# A helical minibinder against Pseudoclavibacter Antigen 84

A tyrosine on a short strand was the most distinctive residue of the site on Antigen 84 from Pseudoclavibacter. A phenylalanine and a leucine on another strand extended this nonpolar surface, and charged side chains bordered it. Nothing was measured in a laboratory: all structures were computed, and each effect was judged from a prediction model's assessment of the interface.

Target sequence, possibly a single domain of the protein: MRHRRFNVRSEDVRTKRFNALKFDGCYDVREVDQFLDQAAAALEGHENGEPDQAQIVTAHEVEAVKFTSRVYERGYSAQEVDVFLEELATALGSYESETGAEGVADA

Starting binder, 71 residues: SSPAEQLRALQRENERYKDQIQKLFNQLEDLLNNPGAPGYEERKAKLQAQIQSLMEKGKATLKKMEAVKAQ

Predicted complex (target, then binder):
């Protein structure tokens, strides 16, 4: 790309690292990892034009997701996860707006 | 002592555990940034054990606070 897009790609999700040297203001590591694995697959589906895979996780589901908060257990920084989820929802929403507009036209 | 006094004491105890754990995490971060430090693996294991021990005490304090609130 001549100008780099700011949207998150599936590889960005798979390589994202969060501060895990925290014990308060944290989300459960397993819950976050599991959800992001599914979200990466959805982004990959959009990137490859594979509609069944692309629908595994929607932008709405990213906006609605809830993770268990931990105190006195190591976890991912909730602040960093929340920022990344906003970027992820934006990327998914961009794809869905294209598909949704086409889908509405077909209905 | 009254439930309110018990809760305030437990809240102070909880803050002390948080402060202690934060200091140990800061020390762990500094150590991780210096992997050639003398006794690196032993110091790392000691810090991790200390952090885990304090985190268990913090959890116990939170359970006591919940019990007082339920009175």
């Amino acid at each position: 790309m001549r100008h780099r897009r700011f949207n998150v790609r599936s590889e960005d999700v798979r390589t994202k690292r969060f501060n895990a040297l925290k014990f308060d203001g944290c989300y459960d590591v397993r819950e976050v990892d599991q959800f992001l694995d599914q979200a990466a697959a959805a982004l990959e589906g959009h990137e490859n034009g594979e509609p069944d895979q692309a629908q595994i996780v929607t932008a709405h589901e990213v906006e609605a997701v809830k993770f268990t908060s931990r105190v006195y257990e190591r976890g991912y920084s909730a602040q960093e996860v929340d920022v990344f989820l906003e970027e992820l929802a934006t990327a998914l929403g961009s794809y869905e707006s294209e598909t949704g507009a086409e889908g509405v036209a077909d209905a | 002592s009254s439930p309110a006094e018990q809760l305030r004491a437990l809240q102070r105890e909880n803050e002390r555990y948080k402060d202690q754990i934060q200091k140990l995490f800061n020390q762990l971060e500094d150590l991780l940034n210096n992997p050639g430090a003398p006794g690196y693996e032993e110091r790392k294991a000691k810090l991790q054990a200390q952090i885990q021990s304090l985190m268990e005490k913090g959890k116990a304090t939170l359970k006591k606070m919940e019990a007082v609130k339920a009175q």

Both binder helices met that tyrosine, Tyr72, and helix 1 also ran along the target's Phe23 and Leu21. All changes were made in the binder. Each variant was built from and compared with the reference, the best design up to that point, which was initially the starting binder.

## The surroundings of target Tyr72 and Asp24

Lys18Glu + Met55Ala was predicted to weaken binding greatly. In the reference, Lys18 on helix 1 lay against the target's Phe23 and Tyr72 and formed a salt bridge with Asp24, while Met55 on helix 2 covered Phe23, Tyr72, Glu73 and Arg74. The variant could not be placed reliably on the target. Glutamate may have repelled Asp24 and alanine may have left a gap, but their effects could not be separated.

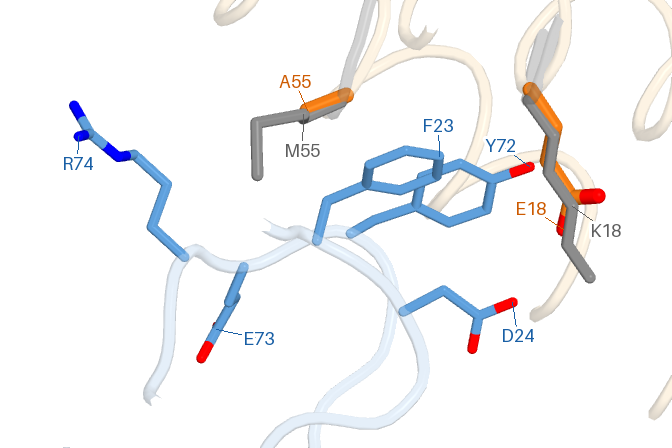
Lys18Glu + Met55Ala on the reference pose near Phe23, Asp24 and Tyr72, with old side chains gray, new ones orange and target residues blue. Each close-up shows one of several predicted models, with close polar atoms joined by dashes; the discussion ignores those that don't recur across predictions.

Gly58Val was predicted to diminish binding sharply. Gly58, on helix 2, only grazed the target's Tyr72, and the model found no dependable complex with valine there. Glycine probably left room for the ring to approach the helix, so its sparse contact did not imply a space worth filling.

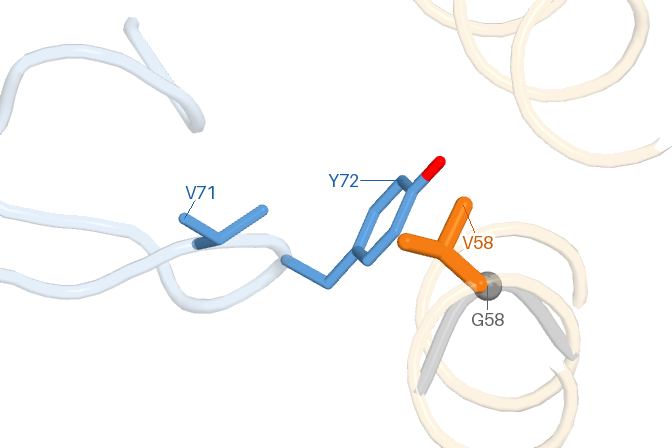
Gly58Val on the reference pose, with target Val71 and Tyr72.

With Lys18Trp, binding was predicted to weaken severely, and the binder's position became uncertain. Lysine offered a flexible hydrocarbon stem to the target's Phe23 and Tyr72 and a positive tip to Asp24. A rigid, uncharged indole presumably could not do both jobs.

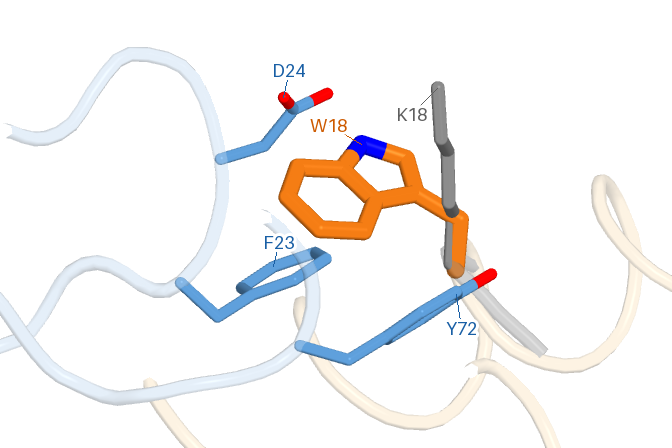
Lys18Trp on the reference pose, with target Phe23, Asp24 and Tyr72.

Lys18Asn + Lys59Glu was also predicted to diminish binding greatly. Lys59, on helix 2, had rested against the target's Tyr72 and formed a salt bridge with Glu73. No reliable complex emerged, plausibly because the pair removed the charge partners of both Asp24 and Glu73 and set an acid beside the latter.

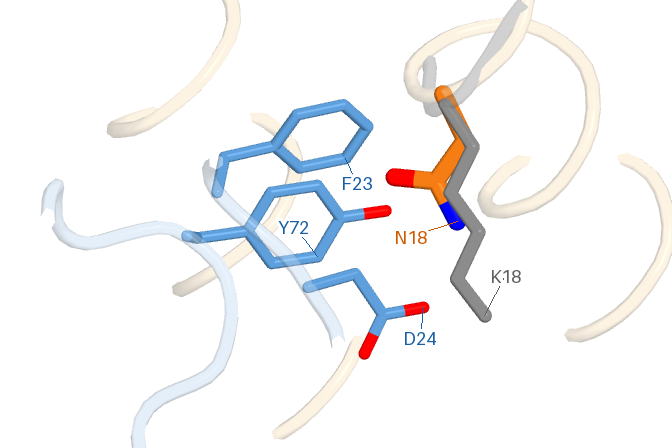
Lys18Asn on the reference pose, with target Phe23, Asp24 and Tyr72.

## Helix 1 along target Leu21 and Phe23

Asn14Gln + Phe25Lys was predicted to weaken binding by a wide margin, leaving no credible arrangement. Asn14 had hydrogen-bonded to the target's Tyr72, and Phe25 had lain against its Leu21, Phe23 and Arg74. The longer glutamine may have misplaced the amide, or lysine may have been repelled by Arg74.

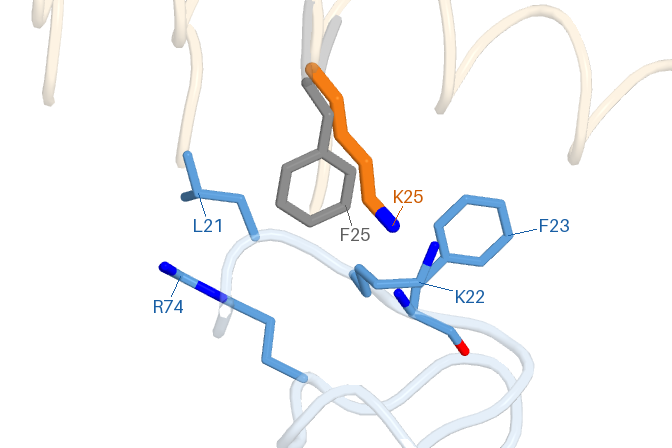
Phe25Lys on the reference pose, with target Leu21, Lys22, Phe23 and Arg74.

Leu28Met + Leu32Lys was predicted to diminish binding, though less drastically. Both leucines had touched the target's Leu21 at the far end of helix 1, and the variant's placement was uncertain. A flexible methionine and a charged lysine probably made a poorer cover for that nonpolar side chain.

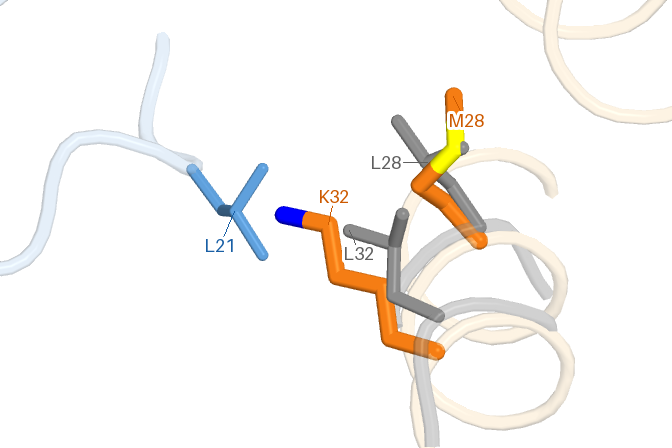
Leu28Met + Leu32Lys on the reference pose, with target Leu21.

Ile21Trp was predicted to weaken binding substantially. The binder's Ile21 sat against both target rings, Phe23 and Tyr72. The tryptophan complex could not be modelled with confidence, and crowding at this central position was a likely cause.

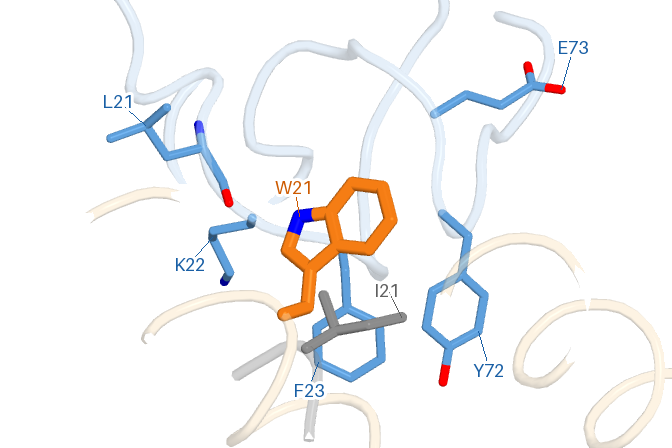
Ile21Trp, with target residues including Phe23 and Tyr72.

For Ile21Ala, binding was likewise predicted to diminish greatly, with no trustworthy complex. A methyl group probably could not reach across the target's Phe23 and Tyr72 as isoleucine had. Together with the tryptophan result, this suggested a need for a medium-sized nonpolar side chain.

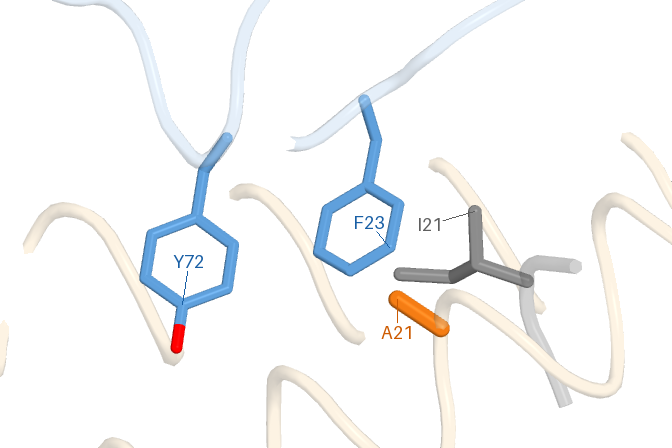
Ile21Ala, with target Phe23 and Tyr72.

Phe25Tyr was predicted to leave binding essentially unchanged. Tyrosine kept the contacts with the target's Leu21 and Phe23 and touched Lys22 in place of Arg74. The added hydroxyl appeared to be tolerated without benefit, and the starting binder remained the reference.

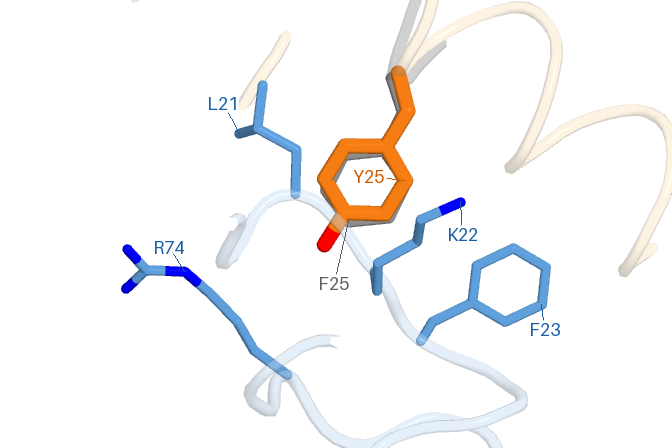
Phe25Tyr, with target Leu21, Lys22, Phe23 and Arg74.

## Both helices and the strand from target Val71 to Glu73

Gly58Ser + Leu62Val was predicted to weaken binding heavily. Leu62 had covered the target's Val71 and Tyr72, one helical turn beyond Gly58, and the variant had no well-defined position. Serine may have crowded Tyr72, as was inferred for valine at 58, while the shorter side chain at 62 may have fallen short of the strand.

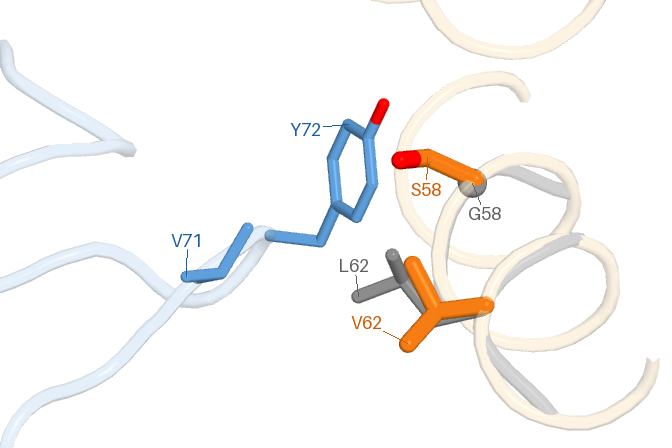
Leu62Val + Gly58Ser on the reference pose, with target Val71 and Tyr72.

Leu28Phe + Lys59Glu was predicted to diminish binding steeply. It put a bulkier ring where leucine had met the target's Leu21 and reversed the charge facing Glu73, and no dependable complex resulted. Both variants containing Glu59 thus fared poorly, consistent with repulsion, although neither isolated that change.

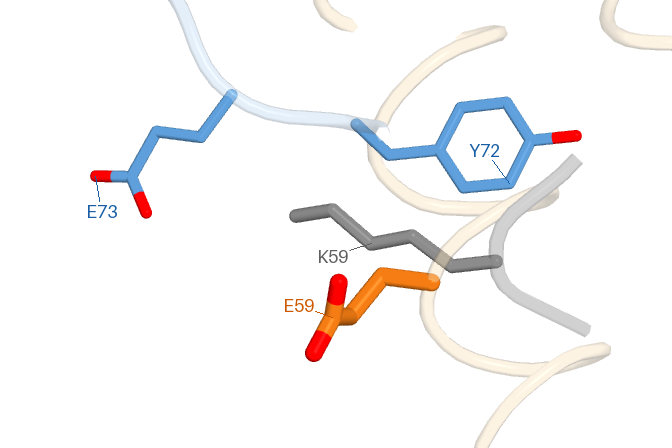
Lys59Glu, with target Tyr72 and Glu73.

Phe25Trp was predicted to weaken binding, by less than most earlier changes, and left the complex uncertain. The space bounded by the target's Leu21, Phe23 and Arg74 had accepted phenylalanine and tyrosine, but the fused rings of tryptophan may have been too broad for it.

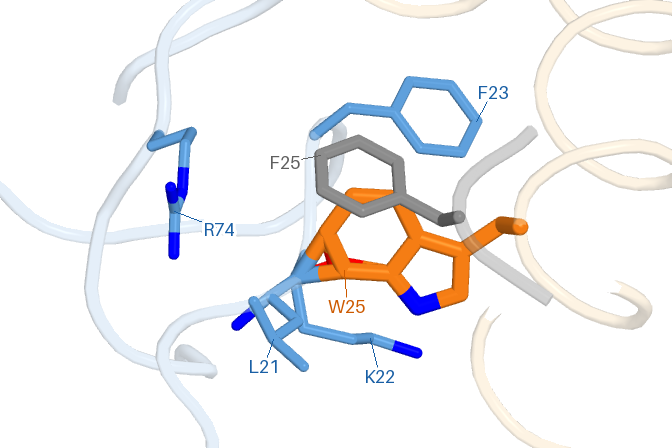
Phe25Trp, with target Leu21, Lys22, Phe23 and Arg74.

Met55Phe was predicted to strengthen binding. Phenylalanine touched the same target residues as methionine: Phe23, Tyr72, Glu73 and Arg74. The gain therefore probably came from fit, with a flat, rigid ring suiting this aromatic surface better than a flexible chain. This variant became the reference.

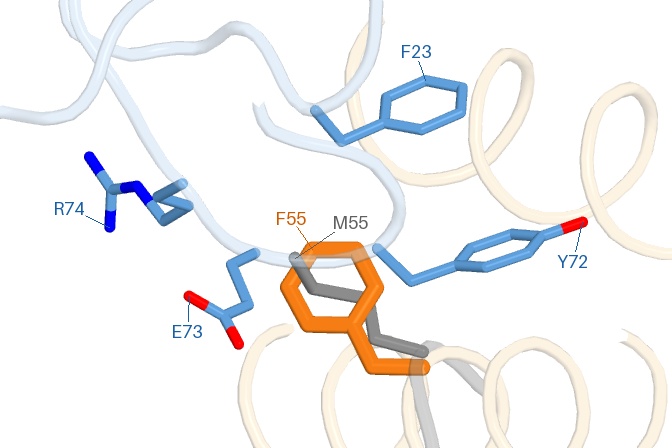
Met55Phe, with target Phe23, Tyr72, Glu73 and Arg74.

## The aromatic center and its polar rim

Asn14Val + Phe55Lys was predicted to diminish binding greatly relative to the new reference, and could not be placed reliably. Valine had no polar group to match asparagine's hydrogen bonding to the target's Tyr72. Lysine put a positive charge where a ring had lain, close to Arg74. Either change could have been responsible.

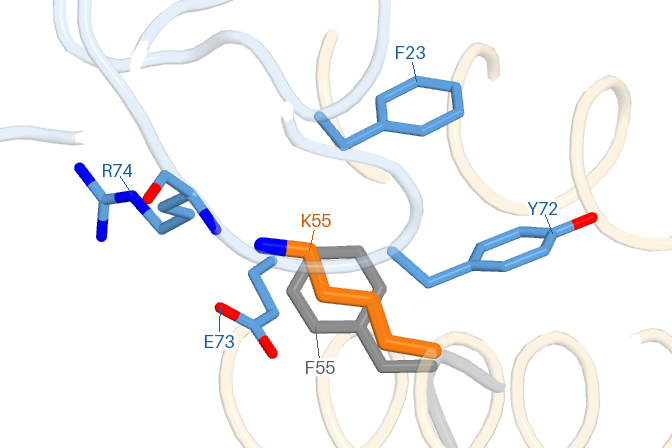
Phe55Lys on the reference pose, with target Phe23, Tyr72, Glu73 and Arg74.

Asn14Leu + Phe25Tyr was predicted to weaken binding sharply, again without a credible complex. Phe25 in this reference touched the target's Leu21, Lys22, Phe23 and Arg74. Because tyrosine there had been neutral in the starting binder, suspicion fell mainly on Leu14, whose side chain could not hydrogen-bond to Tyr72.

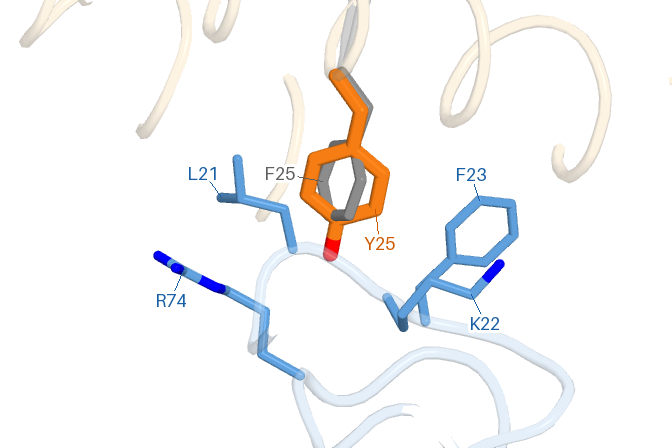
Phe25Tyr on the reference pose, with target Leu21, Lys22, Phe23 and Arg74.

With Lys18Leu + Lys59Val, binding was predicted to diminish severely, and the arrangement was left undefined. Both replacements could offer nonpolar surface to the target's Tyr72, but neither could pair with Asp24 or Glu73. Greater hydrophobicity apparently did not make up for the lysines' reach and charge.

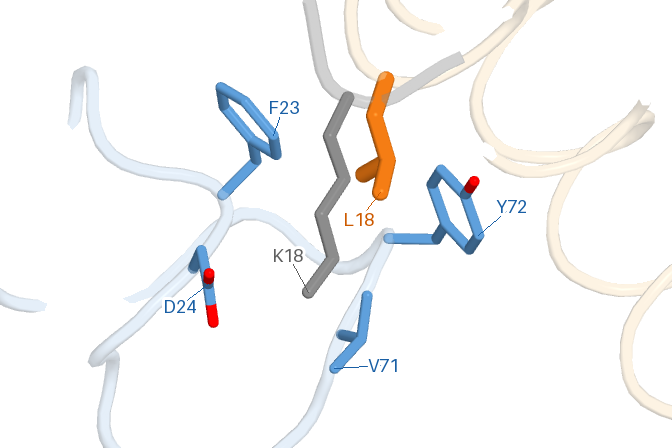
Lys18Leu, with target Phe23, Asp24, Val71 and Tyr72.

Ile21Ala + Phe55Glu was predicted to weaken binding greatly and gave no reliable complex. It stripped nonpolar cover from the target's Phe23 and Tyr72 and brought an acid near Glu73. Since Ile21Ala alone had already been very damaging, the result said little about Glu55 itself.

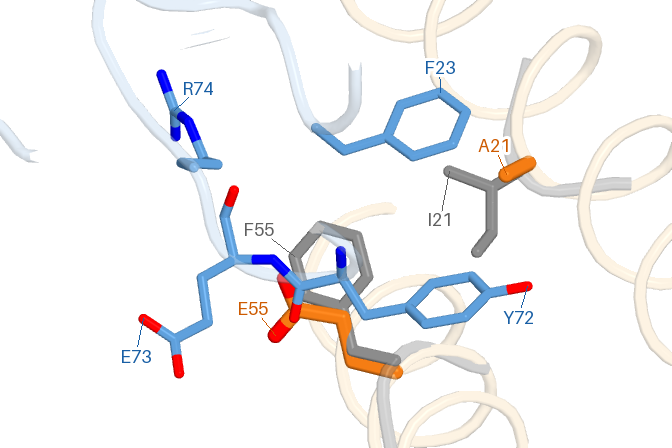
Phe55Glu + Ile21Ala on the reference pose, with target Phe23, Tyr72, Glu73 and Arg74.

Asn14Ser + Phe25Asn was predicted to boost binding. Serine preserved the hydrogen bonding to the target's Tyr72 with less surface contact. Asn25 exchanged the ring's nonpolar contacts for hydrogen bonds to the target's Leu21 backbone and to Arg74. Position 25 thus appeared able to use a small polar group as well as a single ring, although the gain could not be assigned to either change alone. Both were carried into the new reference.

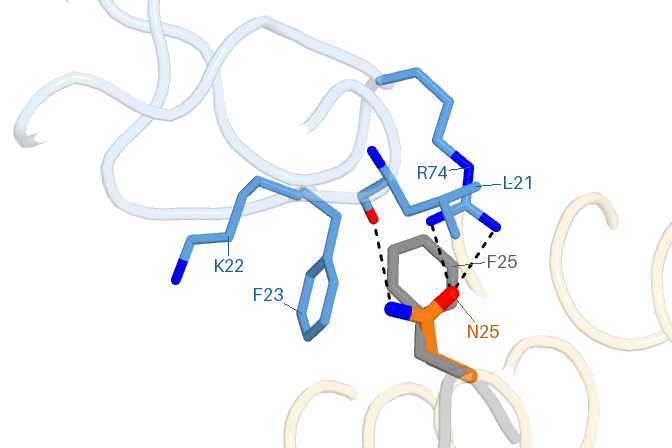
Phe25Asn, with target Leu21, Lys22, Phe23 and Arg74.

Ile21Leu + Gln52Asp was predicted to strengthen binding further, and both changes were kept. The binder's new Leu21 retained isoleucine's contacts with the target's Phe23 and Tyr72 and also reached Asp24. On helix 2, Gln52 had made no consistent contact, whereas Asp52 formed a salt bridge with the target's Lys22.

The rest of the interface shifted too. Asn25 now hydrogen-bonded to the target's Lys22 backbone and touched Phe23, and Leu28 regained contact with the target's Leu21. Meanwhile, Ser14 lost its hydrogen bonding to Tyr72, and the binder's Tyr17 lost contact with it. The new charge pair, the reshaped side chain and this shift may all have contributed.

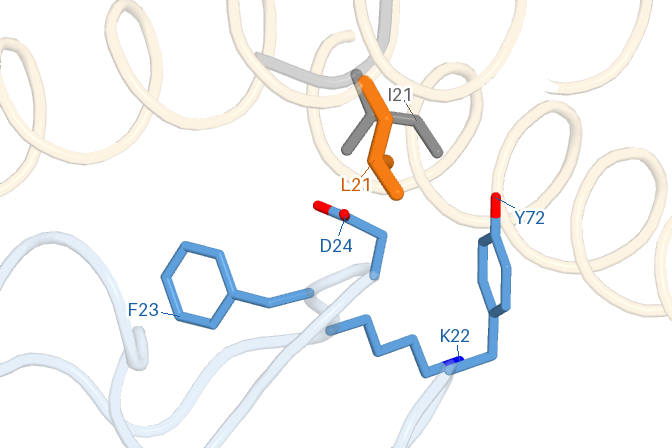
Ile21Leu, with the previous binder laid onto the new pose beside target Lys22, Phe23, Asp24 and Tyr72.

## The interface as a whole

The best design carried Asn14Ser + Ile21Leu + Phe25Asn + Gln52Asp + Met55Phe. Its interface was modelled with confidence, and it was predicted to bind far more strongly than the starting binder.

Final sequence: SSPAEQLRALQRESERYKDQLQKLNNQLEDLLNNPGAPGYEERKAKLQAQIDSLFEKGKATLKKMEAVKAQ

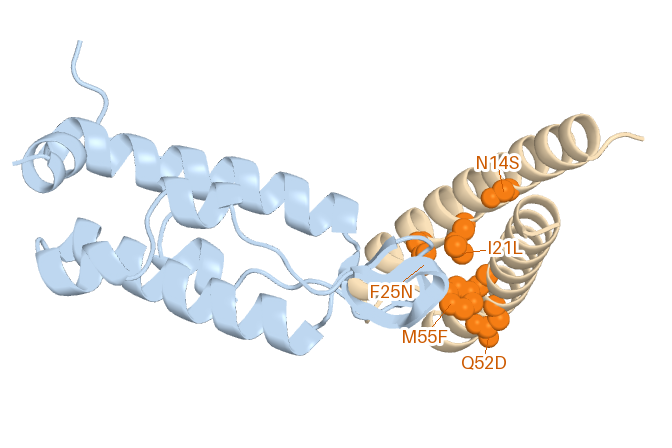
The whole final complex, with the target pale blue, the binder pale orange and side chains that differ from the start as orange spheres.

The predictions favored closely fitted nonpolar cover for the target's Phe23 and Tyr72: a medium aliphatic side chain at binder position 21, phenylalanine at 55, leucine at 62, and glycine at 58 to leave room. Leucines at 28 and 32 covered the target's Leu21. At the rim, the favored design had asparagine at 25 for the target's backbone and aspartate at 52 for Lys22. Its Glu29 hydrogen-bonded to the target's Asn19 but lay near the like-charged Glu80, and was never varied.

The predictions also favored keeping lysines at 18 and 59, although in the final model these touched Asp24 and Tyr72, respectively, without their original salt bridges. Small polar residues fared best at 14, on evidence from paired changes only, and Ser14 ended without its hydrogen bonding. The clearest things to avoid were tryptophan at 18, 21 or 25, alanine at 21 and valine at 58. Paired changes further argued against acids facing the target's Asp24 or Glu73 and against nonpolar side chains at 14.